# Editing a minibinder against the transcriptional repressor NrdR

Target, NrdR: MKCGNRFTTYERLGDNPLIVVKADGSSQVFNREKLYRGISIACAKRPNIPNDKKTEIIDAIETALRNSGRAEINSKDLGDMVLEHLKPLDDVAYIRFASVYKDFQSIEEFQDALKGLK

Starting binder: DDLMDELLEQLIGMVKNGPTEEGLRKFVRGLIEAKTQLKEDLIILIEEYIDGKISEEEFEEKLEIIKDDVKLFKLMLKLFIKMVKEFKEKKKKQ

Structure prediction before any mutation:
């Protein structure tokens, strides 16, 4: 980001903390950097997904979450939002992210994910 | 690195279009190569870290990629075995 960060009072508009609830019942505050890292790892070997596309995905998700007014989201739903953005971009990145984020519980779940790329 | 992505693309193709015998035989050879590459990637990563050639942050990031590749490899192997069994049953009926 260039030096033109948003300063002043406008930086705080729509400042609602969002809690991510994990499958084990634990929770943490939504962390943009953590989500960016997960997307970056899934796309690390894909030359067709530049950094500004990854940033664009995160910005779109943050905007959607802030517009929803939600106080919390489960990690599965958050992952599904990322997957919706990856699916039209790159099949391999989509599956790589899904394999980590959804933690496929069965071979059938994995197979269904591959079939869904049709 | 390219081996895992290439295998995944092959697997996607076989799921969408149905496997051929040649495709299955190629895939298993690819799995063997990918396993070897994953072992080599880990060895190289550990050596680079011990030798001080990479930062703590870089080490952790690369290690996570290898861990994710191992998980993906296991999933691909399990699905591949299922497909081989299904292929044998279908060939037996024909």

The structures are computed, as is every judgment that an edit strengthens, weakens or preserves binding; nothing here is measured.

## Round 1

With M76K/L79Y, predicted binding weakens. Both positions lie on the binder's third helix and touch the target's F110. K76 keeps that contact but puts a charge beside an aromatic ring, where methionine offered a nonpolar surface. Y79 still meets the target's F110 and Q111, trading I107 for L114, while the binder's L11 loses L114 and its L72 loses F110. Either the charge or the bulk could be disturbing this hydrophobic patch. The starting design remains the baseline.

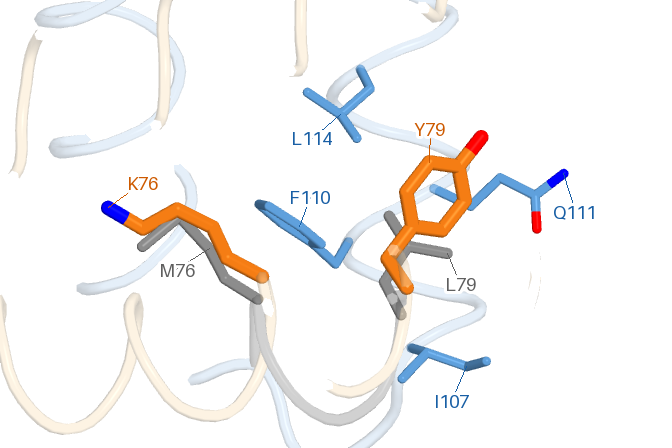
L79Y and M76K near the target's I107, F110, Q111 and L114, with old side chains gray, new ones orange and target residues blue. Only one of the repeated predictions is pictured each time, with dashes for its possible hydrogen bonds; some don't hold up in repeat predictions, and the text doesn't count them.

## Round 2

The change is D1S/E64D, and the modelled hold on the target is neither tighter nor looser. The binder's first residue only grazes the target's K45, and as serine it brushes R96 too. On helix 3, the shorter D64 keeps the glutamate's contact with the target's I41 and adds a salt bridge to R37. That charge pair brings no evident benefit, and neither edit is kept.

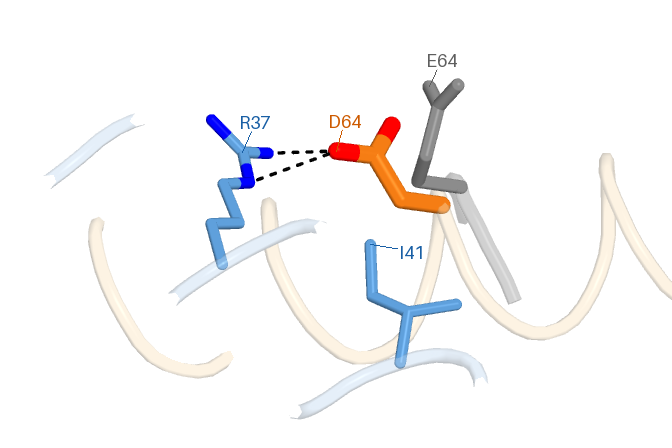
E64D beside the target's R37 and I41.

## Round 3

Introduced into the binder, D5N/D68R leaves predicted affinity conserved. On helix 1, D5 forms salt bridges with the target's R46 and R96. The neutral asparagine gives up R46, holds R96 through a hydrogen bond and still rests against V92. On helix 3, R68 keeps the aspartate's contact with the target's V100 and also reaches I41. Tolerance of a charge reversal suggests that position 68 has little need of an acid. The baseline stays.

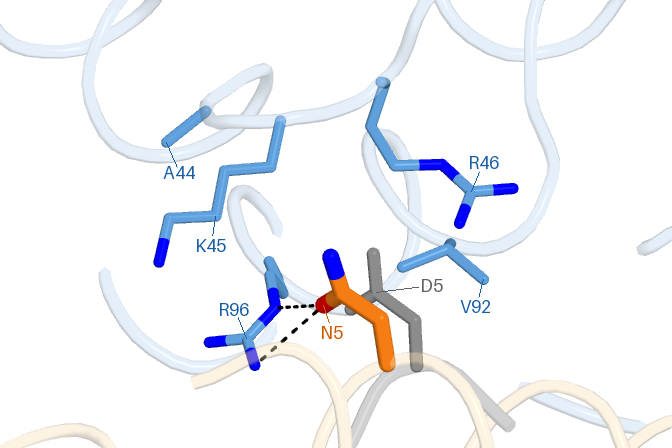
D5N among the target's A44, K45, R46, V92 and R96.

## Round 4

With D5N/L79S, the binder is predicted to rank alongside the baseline. N5 again replaces its salt bridges with a hydrogen bond to the target's R96. S79 loses the leucine's contact with the target's I107, but still touches F110 and now hydrogen-bonds to Q111. That bond may make up for the lost nonpolar surface, as may new contacts from the binder's I12 to the target's D91 and V92. Neither edit carries forward.

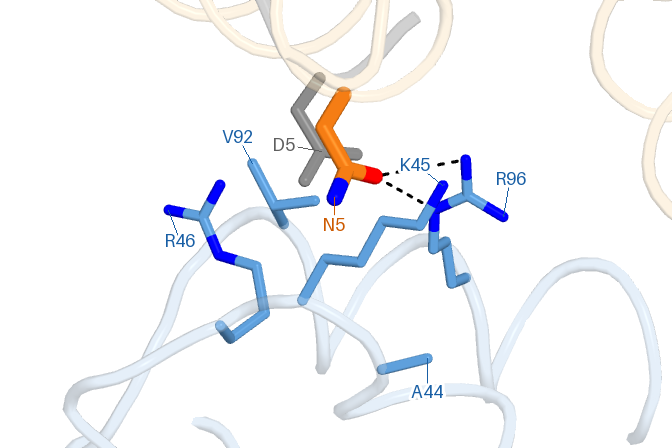
D5N with the target's A44, K45, R46, V92 and R96.

## Round 5

For L11F/D68G, computed binding stays put. On helix 1, F11 meets the same target residues as leucine, F110 and L114, so there seems to be room for a ring. G68 has no side chain to reach the target's V100. Nearby contacts reshuffle: the binder's L8 loses the target's I95, for instance, while its I12 gains D91 and V92. The baseline is unchanged.

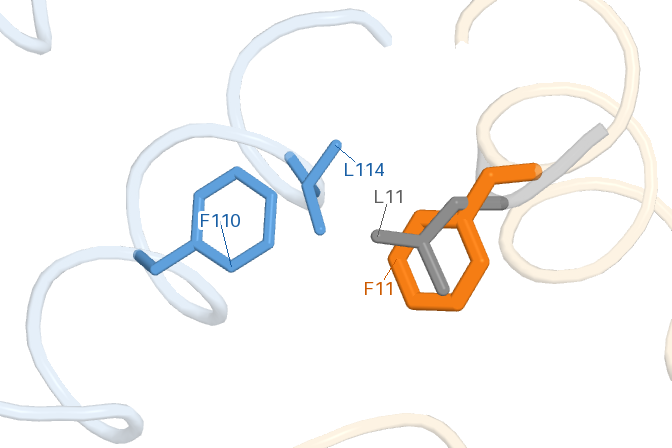
L11F against the target's F110 and L114.

## Round 6

If you make E9M/L72Y, predicted binding goes down. On helix 1, M9 stays against the target's V92 but cannot form the glutamate's salt bridge with R46. On helix 3, L72 lies against the target's R96 and F110. Tyrosine leaves F110 to sit along I95, R96 and S99, hydrogen-bonding to the backbone of the first two and to S99. Those bonds apparently fail to repay the lost hydrophobic contact, the lost salt bridge, or both. The pair is dropped.

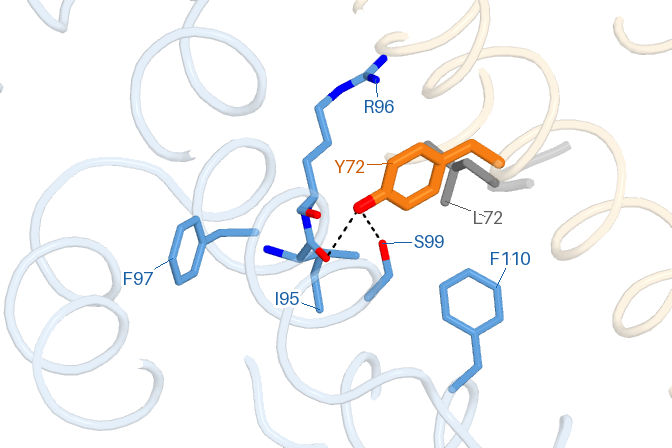
L72Y among the target's I95, R96, F97, S99 and F110.

## Round 7

With L72F/L75A, predicted binding weakens sharply. F72 keeps the target's R96 and F110 and spreads onto I95 and S99. One turn along helix 3, L75 touches both F104 and F110 of the target, whereas alanine reaches only F110. Shortening this side chain plausibly leaves a hollow beside F104. A ring at 72 may also fit poorly, since both aromatic replacements appear in weaker designs, though neither is tested alone. Both leucines stay.

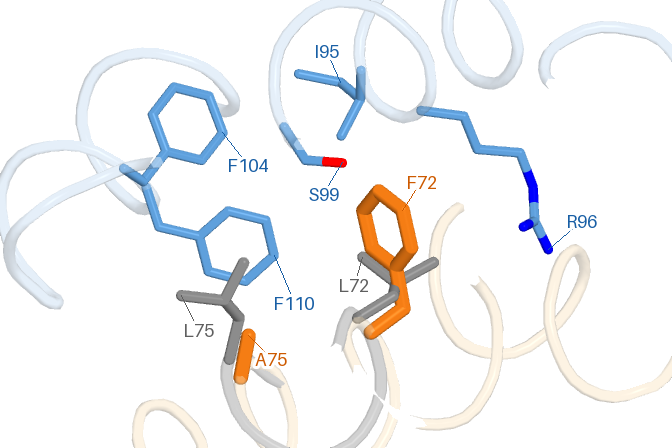
L72F and L75A near the target's I95, R96, S99, F104 and F110.

## Round 8

The change is V15A/K82M, and the expected grip is about the same. On helix 1, alanine loses the valine's contacts with the target's L114 and K115. On helix 3, methionine gives up the lysine's salt bridge to the target's E108 and hydrogen bond to Q111, only skimming I107 and Q111. These interactions seem dispensable, perhaps because they lie toward the edge of the site. Neither edit is adopted.

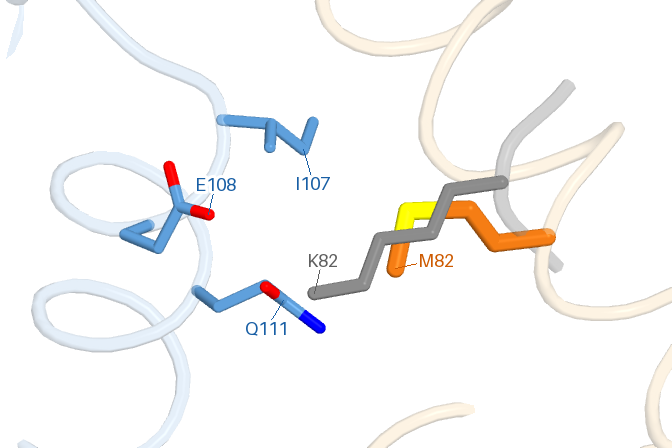
K82M beside the target's I107, E108 and Q111.

## Round 9

Introduced into the binder, L8M/L79V compromises predicted affinity. On helix 1, M8 keeps the target's V92 and I95 and extends to F110, while the binder's L72 loses F110 and gains S99. V79 retains the leucine's target partners, I107, F110 and Q111. Methionine may be displacing L72, or the β-branched valine may suit the helix poorly. The contacts don't settle it, particularly as L72 also loses F110 in round 8 without penalty. The baseline stands.

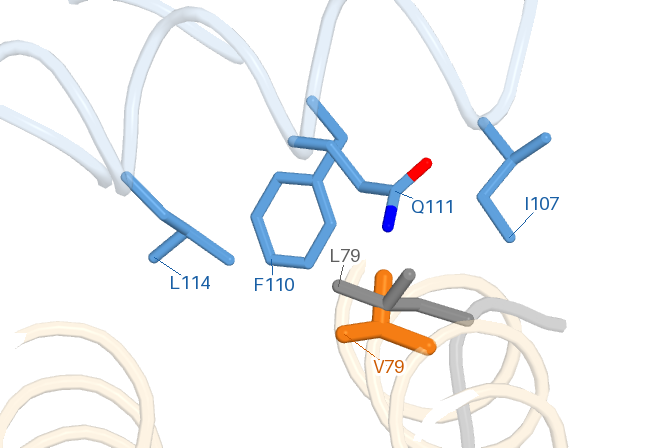
L79V near the target's I107, F110, Q111 and L114.

## Round 10

With E57D/D68A, the binder likely ranks above the baseline in predicted binding. Both edits are on helix 3. Position 57 has no stable target contact before or after. A68 only brushes the target's I41 and V100, where aspartate lay against V100, and the binder's K71 and L75 now touch the target's S99.

Alanine favors a helix and removes a charge from a nonpolar spot, which may help this stretch settle. Arginine and glycine also remove the acid without a gain, so that alone is unlikely to be the explanation, and E57D may contribute. E57D/D68A becomes the baseline.

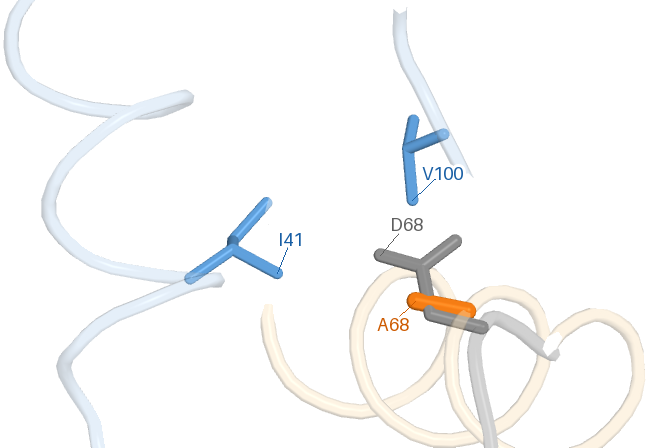
D68A beside the target's I41 and V100.

## Round 11

For D5N/E64M, modelled binding stays put. N5 gives up its salt bridges to the target's R46 and R96, but hydrogen-bonds to R96 and the backbone of K45, which may compensate. M64 makes only glancing contact with the target's I41, so its nonpolar side chain finds little to cover. The baseline remains E57D/D68A.

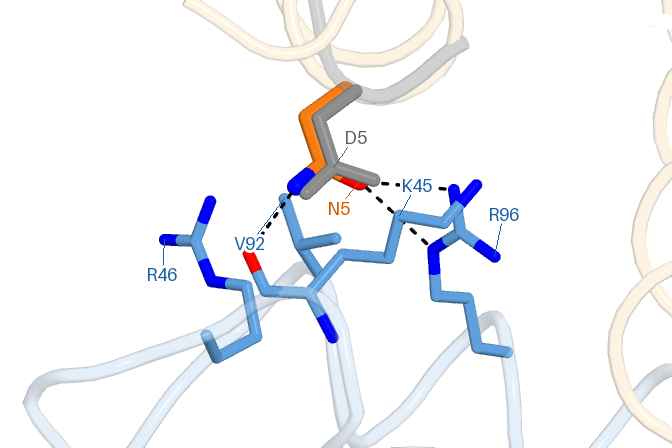
D5N with the target's K45, R46, V92 and R96.

## Round 12

If you make E56K/E64M, predicted binding is unchanged. Position 56, on helix 3, makes no lasting target contact with either charge. M64 rests against the target's I41 as glutamate does, while the neighboring binder residue I65 loses its contact with I41. Methionine seems to add little here, and both edits are set aside.

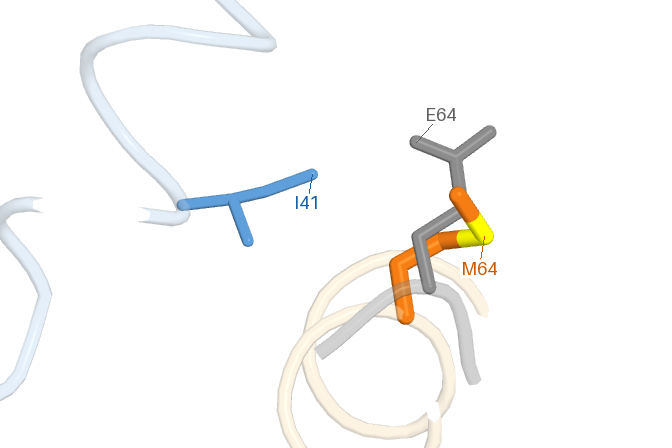
E64M beside the target's I41.

## Round 13

With D5N/K88R, computed binding holds steady. N5 again exchanges its salt bridges for hydrogen bonds to the target's R96 and K45 backbone, staying against V92. Position 88, late in helix 3, remains basic and does not engage the target, making this nearly a test of D5N alone. The charge at position 5 looks optional. The baseline is retained.

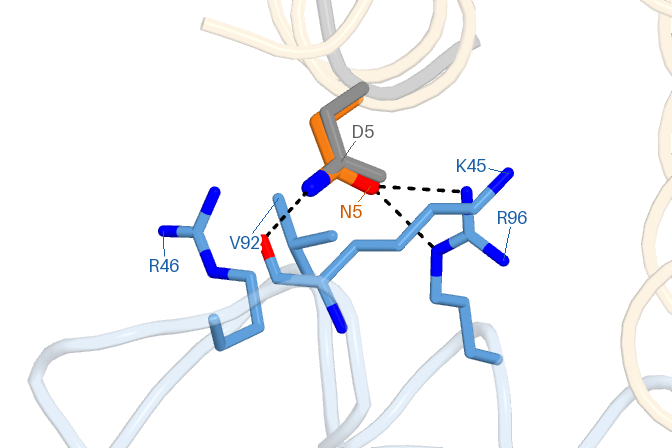
D5N among the target's K45, R46, V92 and R96.

## Round 14

The change is D51E/E61F, and the predicted hold on the target is tighter. Position 51, on helix 2, stays out of contact. On helix 3, E61 has no settled partner, but phenylalanine lies across the target's R37, S40 and I41. The binder's D57 also gains a salt bridge to R37.

An aromatic ring suits the nonpolar I41 and the long arginine side chain, and may help hold R37 near D57. F61 is the likelier source of the gain, although it is not separated from D51E. Both join the baseline.

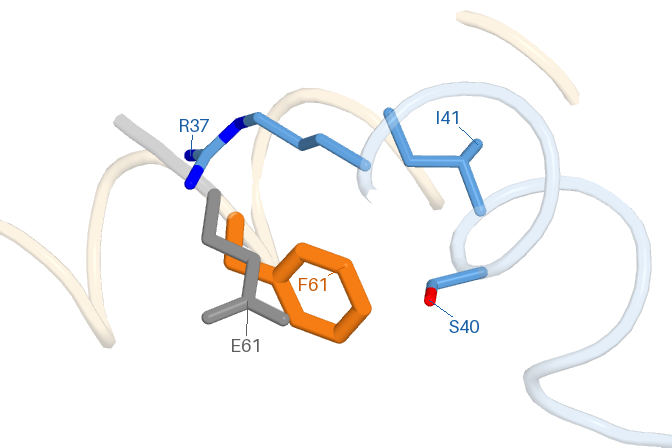
E61F against the target's R37, S40 and I41.

## Round 15

Introduced into this baseline, D5N/E64M leaves expected affinity conserved. N5 once more swaps salt bridges for hydrogen bonds to the target's R96 and K45 backbone. M64 touches the target's I41, just as glutamate does. Even with F61 a turn away, a more hydrophobic residue at 64 shows no advantage, and the pair is not kept.

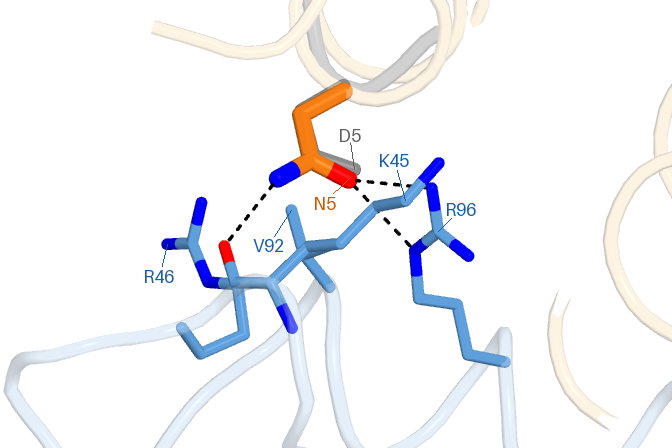
D5N near the target's K45, R46, V92 and R96.

## Round 16

With D5N/K78Q, the binder is predicted to rank level with the baseline. N5 makes the same hydrogen bonds in place of its salt bridges, this time also losing the target's V92. On helix 3, Q78 lies against the target's I107 as lysine does, suggesting that this contact relies on the side chain's methylenes more than its charge. The baseline stays.

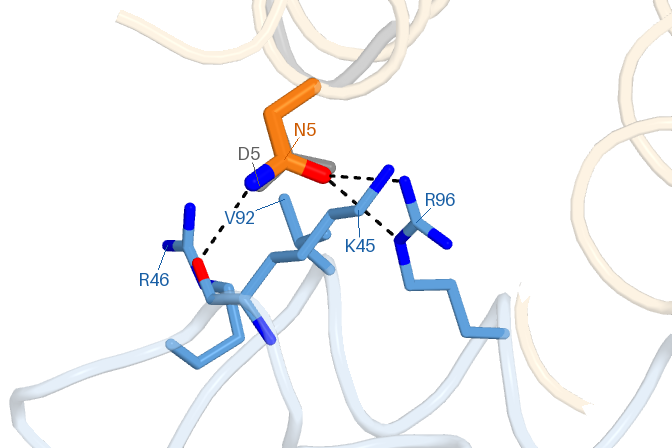
D5N beside the target's K45, R46, V92 and R96.

## Round 17

For F61E/A68D, predicted binding goes down. Both edits restore starting residues. E61 loses the target's S40 and I41 and scarcely reaches R37, and the salt bridge from the binder's D57 to R37 disappears. D68 returns to the target's V100. Since D57 and E51 remain, the loss supports a role for F61, A68 or both, without dividing the credit. The reversions are discarded.

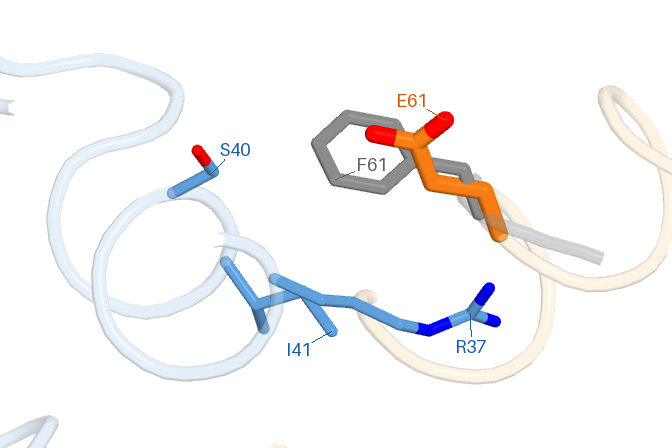
F61E near the target's R37, S40 and I41.

## The final design

The best design is the round 14 baseline, carrying D51E/E57D/E61F/D68A. It is predicted to bind better than the start, and its interface is modelled with confidence.

Final binder: DDLMDELLEQLIGMVKNGPTEEGLRKFVRGLIEAKTQLKEDLIILIEEYIEGKISEDEFEFKLEIIKADVKLFKLMLKLFIKMVKEFKEKKKKQ

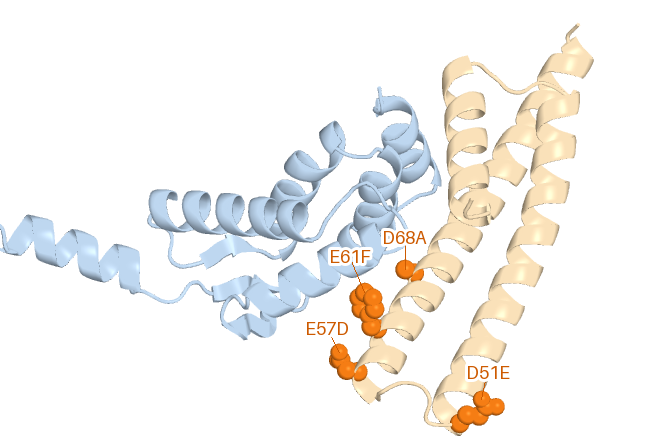
The whole final complex, with the target pale blue, the binder pale orange and the side chains that differ from the start as orange spheres.

## What this target wants

The predictions favor a hydrophobic center around the target's F110, supplied by the binder's L11, L72, L75, M76 and L79, with L8 covering the target's V92 and I95. Leucine looks safest at 8, 72 and 75. Position 11 accepts phenylalanine, and 79 accepts a serine that hydrogen-bonds to the target's Q111.

They also favor extending helix 3's contacts to the target's R37, S40 and I41, with an aromatic ring at binder position 61 and an acid at 57 to pair with R37. At 68, beside the target's V100, the small, helix-friendly alanine is the best-supported choice.

The target's basic K45, R46 and R96 are met by the binder's D2, D5 and D69, although asparagine serves about equally well at 5. The binder's K71 pairs with the target's D103. Neither K71 nor D69 is edited, so their importance is untested. Binder positions 15, 64, 78 and 82 appear forgiving.

The predictions argue against rings at binder position 72, truncation at 75, lysine at 76, tyrosine or valine at 79, methionine at 8 or 9, and restoring the acids at 61 and 68. Each warning comes from paired edits, so either partner may be responsible, with L72F/L75A the combination most strongly disfavored.